A phenylalanine on a helix is the most distinctive residue of this site on a Streptomyces acyl carrier protein: several side chains of the starting antibody Fv gather around it. The structures and binding effects described here may be plausible, but they are predictions, not measurements.

Target: MPAAEIEKVVVEEWCAILETPDHTPDDEFFALGGNSLMAVEFVAKVEQRLGFAFPFEALFVEGTLGSVIEACRSVGAEAS

Starting Fv: VH: EVQLQESGPSLVKPSQTLSLTCSVTGDSLTLQRWSWIRKFPGNKLEYMGYISKSGKTNYHPSLKSRISITRDTSKNQHYLQLSSVTTEDTATYYCANSLLDYWGEGTLVTVSA VL: DIVLTQSPATLSVTPGDSVSLSCRASQSIILALHWYQQKSHESPRLLIKYALLRESGIPSRFSGSGSGTDFTLSINSVETEDFGMYFCQQSRSFPYTFGGGTKLEIK

Co-folded model of the target and the binder:
Amino acid sequence: MPAAEIEKVVVEEWCAILETPDHTPDDEFFALGGNSLMAVEFVAKVEQRLGFAFPFEALFVEGTLGSVIEACRSVGAEAS
Amino acid sequence: EVQLQESGPSLVKPSQTLSLTCSVTGDSLTLQRWSWIRKFPGNKLEYMGYISKSGKTNYHPSLKSRISITRDTSKNQHYLQLSSVTTEDTATYYCANSLLDYWGEGTLVTVSA
Amino acid sequence: DIVLTQSPATLSVTPGDSVSLSCRASQSIILALHWYQQKSHESPRLLIKYALLRESGIPSRFSGSGSGTDFTLSINSVETEDFGMYFCQQSRSFPYTFGGGTKLEIK
């Protein structure tokens, strides 16, 4: 799966779950009002669209949009 | 719809190699990582290991010297080999996808003289 | 290895009762905890993933809660088809591990 498609999916679902059209790589999921339920729903939707296991720690430990995109690209490169 | 099916001998003698096949049909999106899990008598479940689509493996440390998980992508099959079996390896063996939301039917393997 | 301890080992209930099943982790797994049902002669069935999220097709009487080290599976108004084994499983750290299970049986 192309890296640009992975980023598109992550950004779309991130913005949808947080109800915002705006995003930067430094945005933090939990600082923007995300909670645990929203986080697992986001993870599940990304997994469904990308077809590979979501890198859980990228969201729950690092928590930035940039870290999530990079981790998903890394997993996607190994899965393809 | 993804379907997984285990096959192989149901009886294996001690010291031999247990060999099982997992055949996968349906949606290929669930083929990113293939897992083997076993359930012992008494309902204890053990995650044995996986092989990724790229061929990388990761094995439970207690099995690392005896286990081999391999694949044949042209046949959509994954294989479990467990060498030097004992009666303690008697279990129902399952294959599953990477998300563990699709499981095979399971196959009972008995290790007995 | 992360040890998952399930309690109680057995729950004897009448259909219509509401129950809670416990899973405790030996160290924090954040939300990387999943719940499975296994009935006799069947493969495990995923009920709840990531502690909180009910899998598609699972009845709404099943719900999950908890985070960190303490997790609960709740079944509101147990139905006869719910009797069987329930397992928790963690995916935070390899090797992935399962709890010892809780048997839900008719009283």

Binder residues are marked HC (heavy chain) or LC (light chain) and numbered sequentially along each chain; unmarked residues are the target's. That phenylalanine, F56, meets LC I30, LC L31, LC A32 and LC Y50, while LC L52 and LC L53 lie against the helix bearing V40. The HC reaches the G51–A53 loop and E78. The starting Fv is the first working design.

The HC L99Y + LC Y50L + LC L52V design is expected to bind far more weakly than the working design. It yields no reliable complex. Leucine cannot make LC Y50's hydrogen bond to E47, and valine has less reach toward S36, L37 and V40. Either could matter, as could the bulkier HC residue near A53.

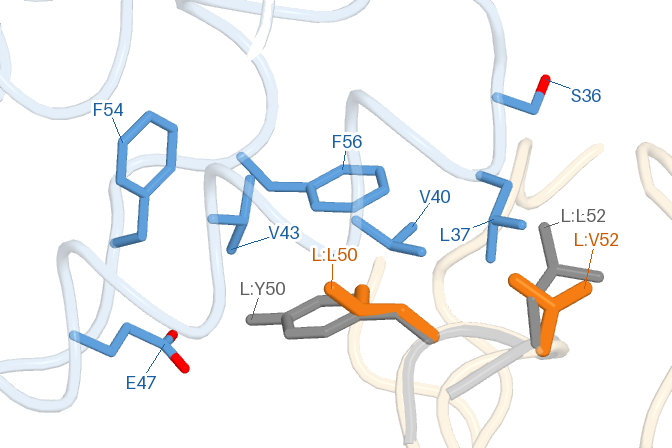
LC Y50L + LC L52V laid onto the earlier pose near V40, E47 and F56, with old side chains gray, new ones orange and target residues blue. Only one of the repeated predictions is pictured each time, with dashes for its possible hydrogen bonds; the discussion ignores those that don't recur across predictions.

Predicted binding under HC S54R + LC L31N is severely impaired, and the pose is uncertain. HC S54 only grazes E78, but LC L31 rests against S36, F56 and F60. A polar amide probably suits those rings poorly, though the arginine may share the blame.

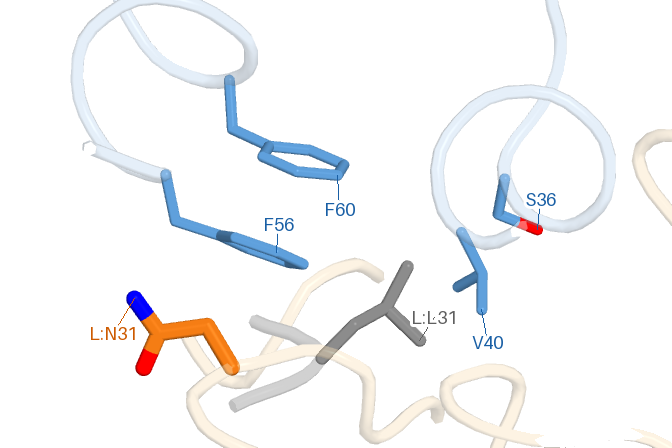
LC L31N with target S36, V40, F56 and F60.

Modelled binding after HC L29I + LC L31M + LC Y50H + LC L52F is far worse than the working design's. No dependable pose emerges. HC L29 is peripheral, so the likelier cause is reshaping the close-fitting LC side chains over V40 and F56.

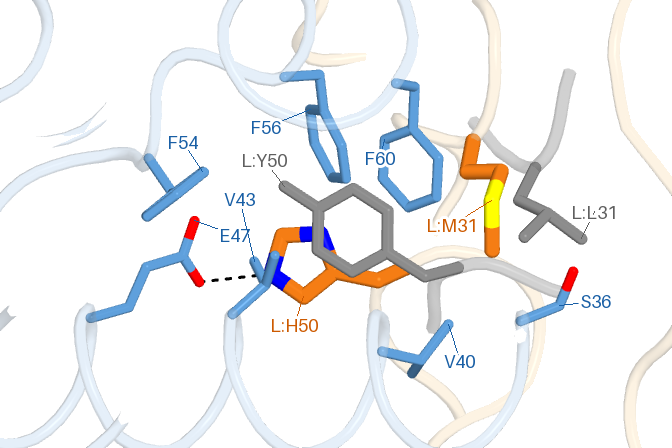
LC Y50H + LC L31M with target V40, E47, F56 and F60.

The next design, HC L99F, is predicted to help binding. The leucine in CDR-H3 touches A53; the phenylalanine instead lies against E47, and HC S54 gains a hydrogen bond to the A79 backbone. The broader ring may seat the HC better. This becomes the working design.

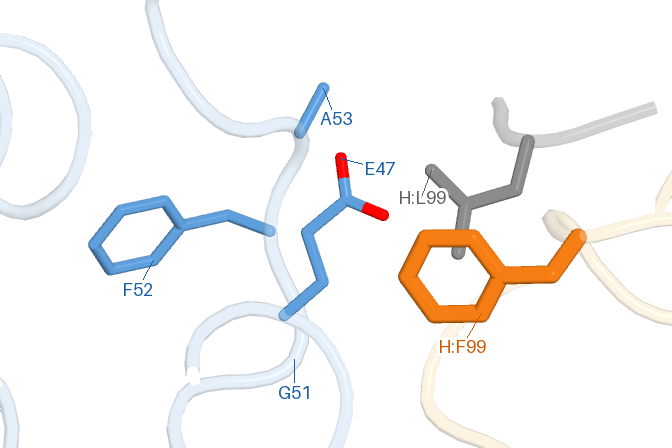
HC L99F with target E47, G51, F52 and A53.

The HC Q32H + LC I30E + LC Y50F design is predicted to bind much more weakly. Its placement is unresolved. Glutamate brings a charge to where LC I30 covers F56 and F60, and phenylalanine lacks the hydroxyl that bonds to E47. Both are plausible costs; HC Q32 only brushes G51 at this stage.

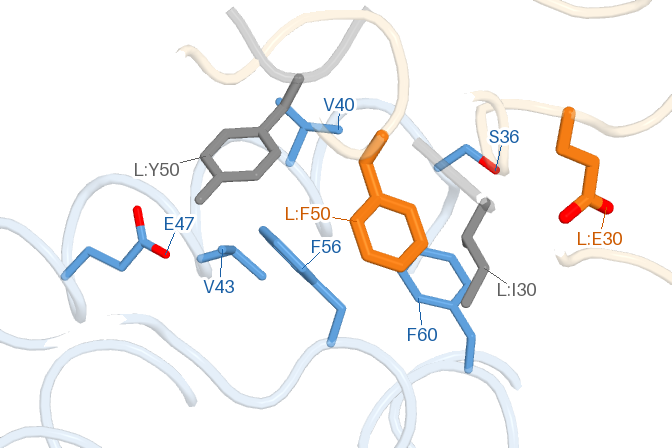
LC Y50F + LC I30E with target V40, E47, F56 and F60.

Computed binding under HC R33F + LC I30V is badly impaired, with no trustworthy pose. HC R33 hardly reaches A53, whereas LC I30 touches F56 and F60. Even a slightly shorter side chain may loosen that fit, but the edits cannot be separated.

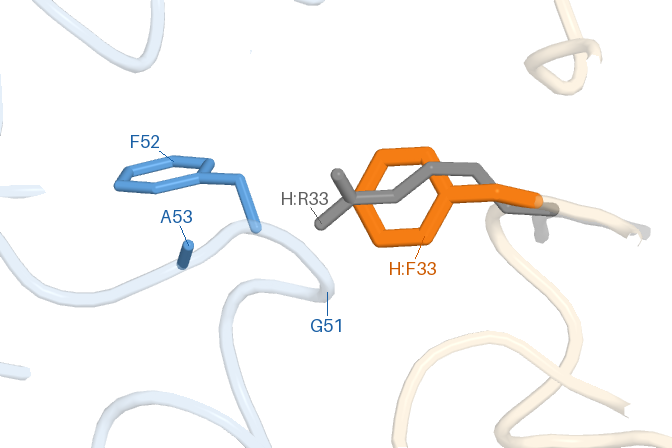
HC R33F laid onto the earlier pose near target G51, F52 and A53.

Expected binding after HC L31G + HC S52W + LC R92L is better than the working design's. Tryptophan reaches F52 and A79, where serine has no lasting contact, and glycine skims G51. LC L92 gives up the salt bridge to E57 but lies against both E57 and F56. HC Q32 also settles onto G51, and HC F99 onto F52. Added nonpolar contact may outweigh the lost charge pair, and all three edits carry forward.

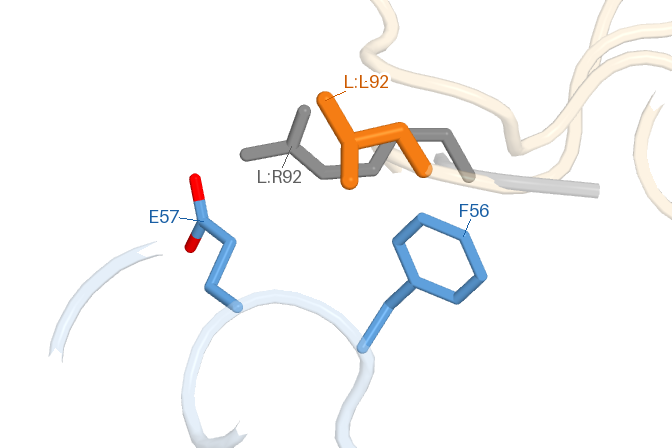
LC R92L with target F56 and E57.

LC I30L + LC L31Y + LC K49N + LC Y50G is predicted to hurt binding greatly. The complex is poorly defined. Glycine removes the ring spanning V40, V43, E47 and F56, while both CDR-L1 residues facing F60 change shape and the framework lysine near A44 loses its charge. No single cause stands out.

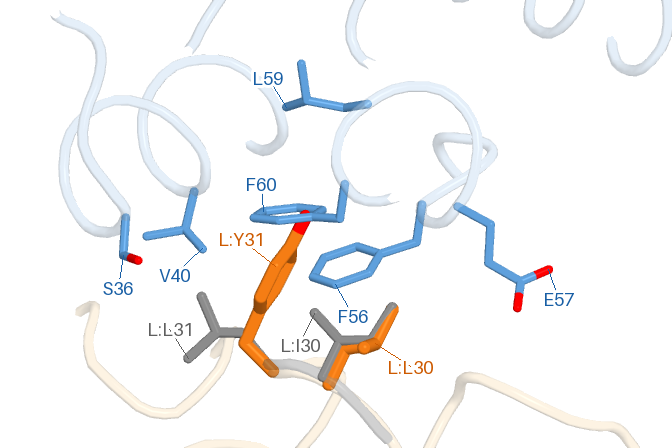
LC L31Y + LC I30L laid onto the earlier pose near target V40, F56 and F60.

The HC R33Y + LC K49R design is predicted to bind more strongly. HC Y33 lies against F52, replacing a marginal contact with A53, and HC Q32 gains a hydrogen bond to the L50 backbone. LC R49, like the lysine, only grazes A44. Aromatic packing is an appealing explanation, but either edit could contribute. Both join the working design.

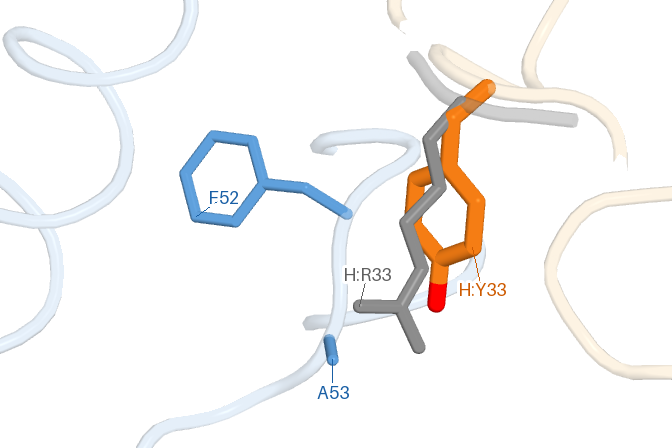
HC R33Y with target F52 and A53.

Predicted binding under HC Q32L is severely impaired. Leucine keeps the main-chain hydrogen bond with G51 and the contacts with G51 and F52, but has no amide to bond to the L50 backbone. In this background, that loss is the likely cost.

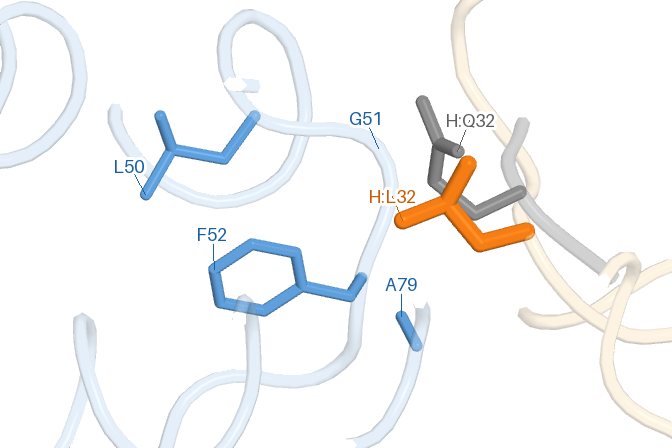
HC Q32L with target L50, G51 and F52.

Modelled binding after HC T30N + HC F99N is worse than the working design's. HC F99 covers E47, G51 and F52, whereas the small, polar asparagine scarcely reaches E47. Losing the ring probably matters more than the edit at HC 30, whose contacts are faint before and after.

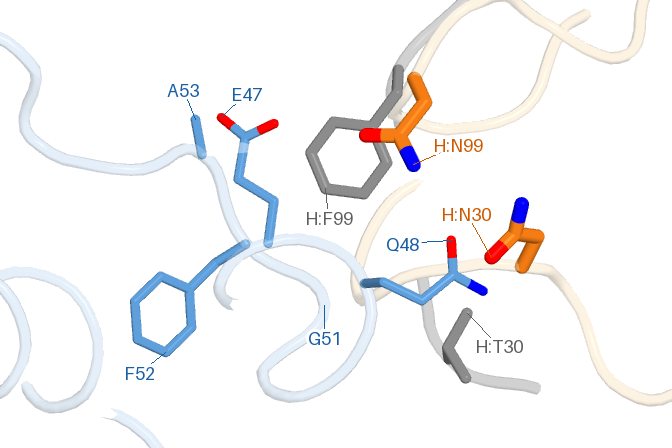
HC F99N + HC T30N with target E47, Q48, G51 and F52.

LC L31W is computed to hurt binding greatly. Tryptophan meets the same residues as leucine, S36, V40, F56 and F60, so the contacts do not explain the drop. This position may simply need leucine's size and shape.

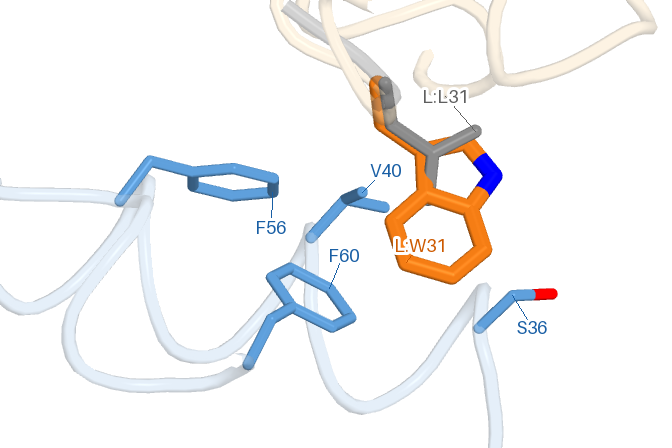
LC L31W with target S36, V40, F56 and F60.

The HC G31S + HC W52A + HC F99N + LC R49K design is expected to bind far more weakly. Alanine abandons F52 and A79, and asparagine again only skims E47. HC Q32 loses its hydrogen bonds to L50 and G51 and its contact with F52. New bonds from HC K53 and HC S54 to the L50 and A79 backbones apparently cannot compensate. The other two edited positions remain marginal contacts.

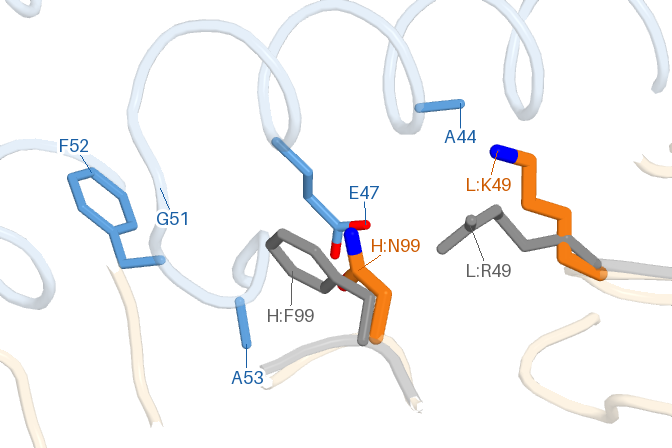
HC F99N + LC R49K with target A44, E47, G51 and F52.

Expected binding under HC Q32V is sharply impaired. Like leucine, valine keeps the contacts with G51 and F52 but drops the bond to L50, again suggesting that the amide is useful in these surroundings.

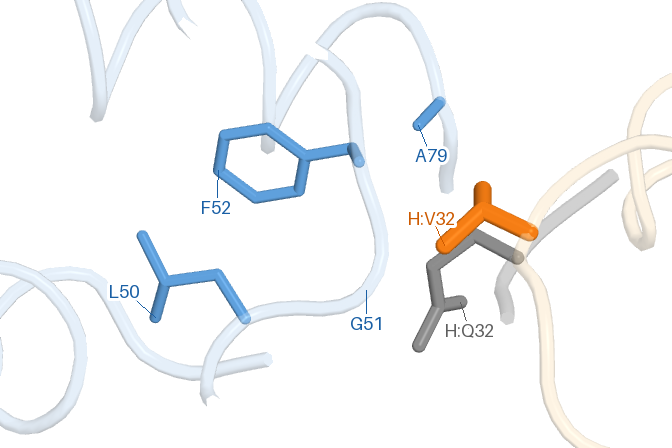
HC Q32V with target L50, G51 and F52.

Predicted binding after LC R49L is far worse than the working design's. Both side chains only brush A44, so direct contact offers no explanation. A positive charge may suit the acidic helix bearing E41 and E47, or the residue may support nearby binder loops.

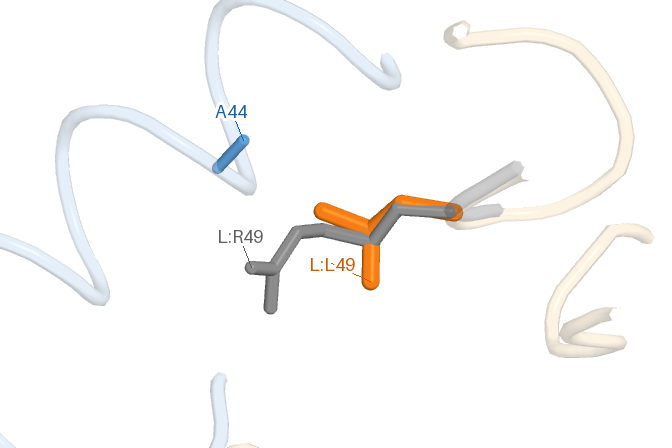
LC R49L with target A44.

HC T30R + HC S54F + LC L31I + LC A32I is modelled to hurt binding greatly. No credible pose results. The branched isoleucines could crowd F56, and phenylalanine may disturb HC S54's bond to the A79 backbone. The arginine's role at the rim is unclear.

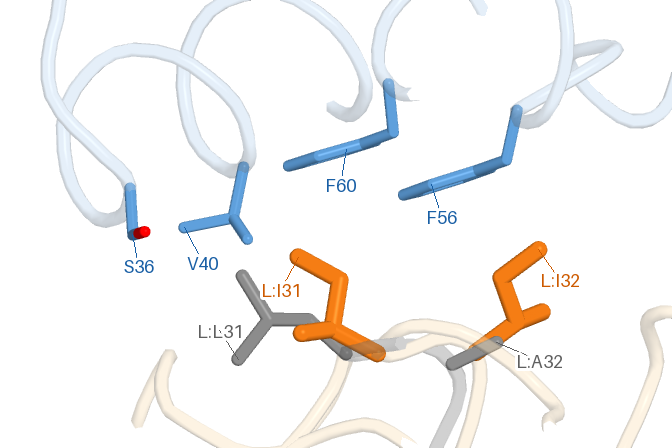
LC L31I + LC A32I with target V40, F56 and F60.

The HC L29K design is expected to bind about as well as the working design. Neither side chain makes lasting contact with the target, which fits the lack of effect. The edit is not kept.

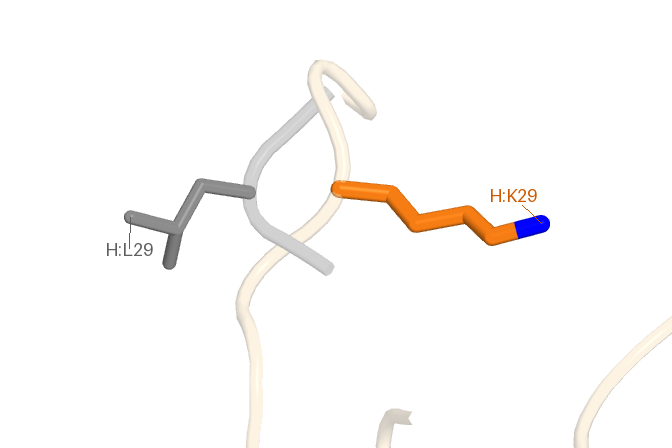
HC L29K, with no target residue close enough to draw.

Computed binding under HC L29K + HC Q32L + HC K53D + LC F94L is improved, and all four edits are kept. HC L32 retains its main-chain bond and contact with G51 but loses L50 and F52; the other three positions have no steady contact before or after. Alone, HC Q32L is predicted to be very costly and HC L29K neutral, so the contacts do not account for the gain. The combination may act indirectly through loop shape, and the L50 bond appears dispensable in this setting.

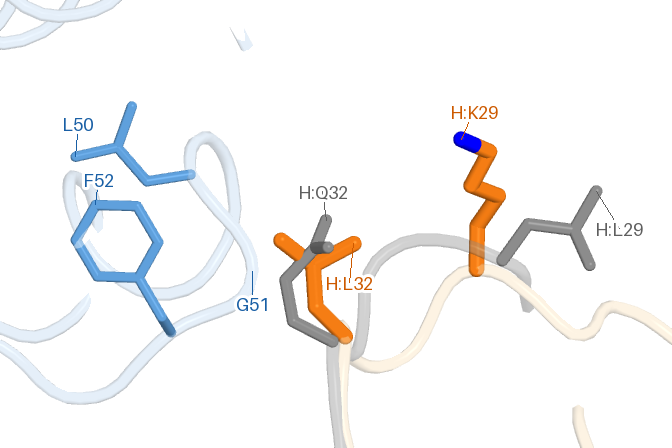
HC Q32L + HC L29K with target L50, G51 and F52.

That design is the best overall, with a confidently modelled interface and predicted binding far better than the start's. It carries HC L29K + HC L31G + HC Q32L + HC R33Y + HC S52W + HC K53D + HC L99F + LC K49R + LC R92L + LC F94L.

Final Fv: VH: EVQLQESGPSLVKPSQTLSLTCSVTGDSKTGLYWSWIRKFPGNKLEYMGYIWDSGKTNYHPSLKSRISITRDTSKNQHYLQLSSVTTEDTATYYCANSFLDYWGEGTLVTVSA VL: DIVLTQSPATLSVTPGDSVSLSCRASQSIILALHWYQQKSHESPRLLIRYALLRESGIPSRFSGSGSGTDFTLSINSVETEDFGMYFCQQSLSLPYTFGGGTKLEIK

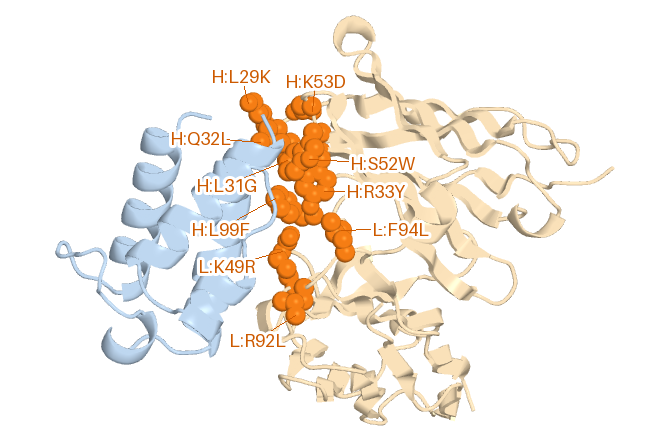
The final complex, with the target pale blue, the binder pale orange and side chains that differ from the start as orange spheres.

The predictions favor a close nonpolar fit over F56, F60 and the V40 helix: isoleucine at LC 30, alanine at LC 32, leucines at LC 31, 52, 53 and 92, and tyrosine at LC 50, bonded to E47. Around F52 they favor aromatics at HC 33, 52 and 99, with HC S54 and HC K56 bonding to the backbone at the target's C terminus. Of these, only HC F99 is introduced alone, with a predicted gain.

They argue against tryptophan at LC 31, leucine in place of the basic residue at LC 49, and stripping the HC rings. Every design that edits LC 30, 31 or 50 is predicted to lose heavily, though nearly all carry other edits too. At HC 32, the predictions favor glutamine unless leucine arrives with its companion edits.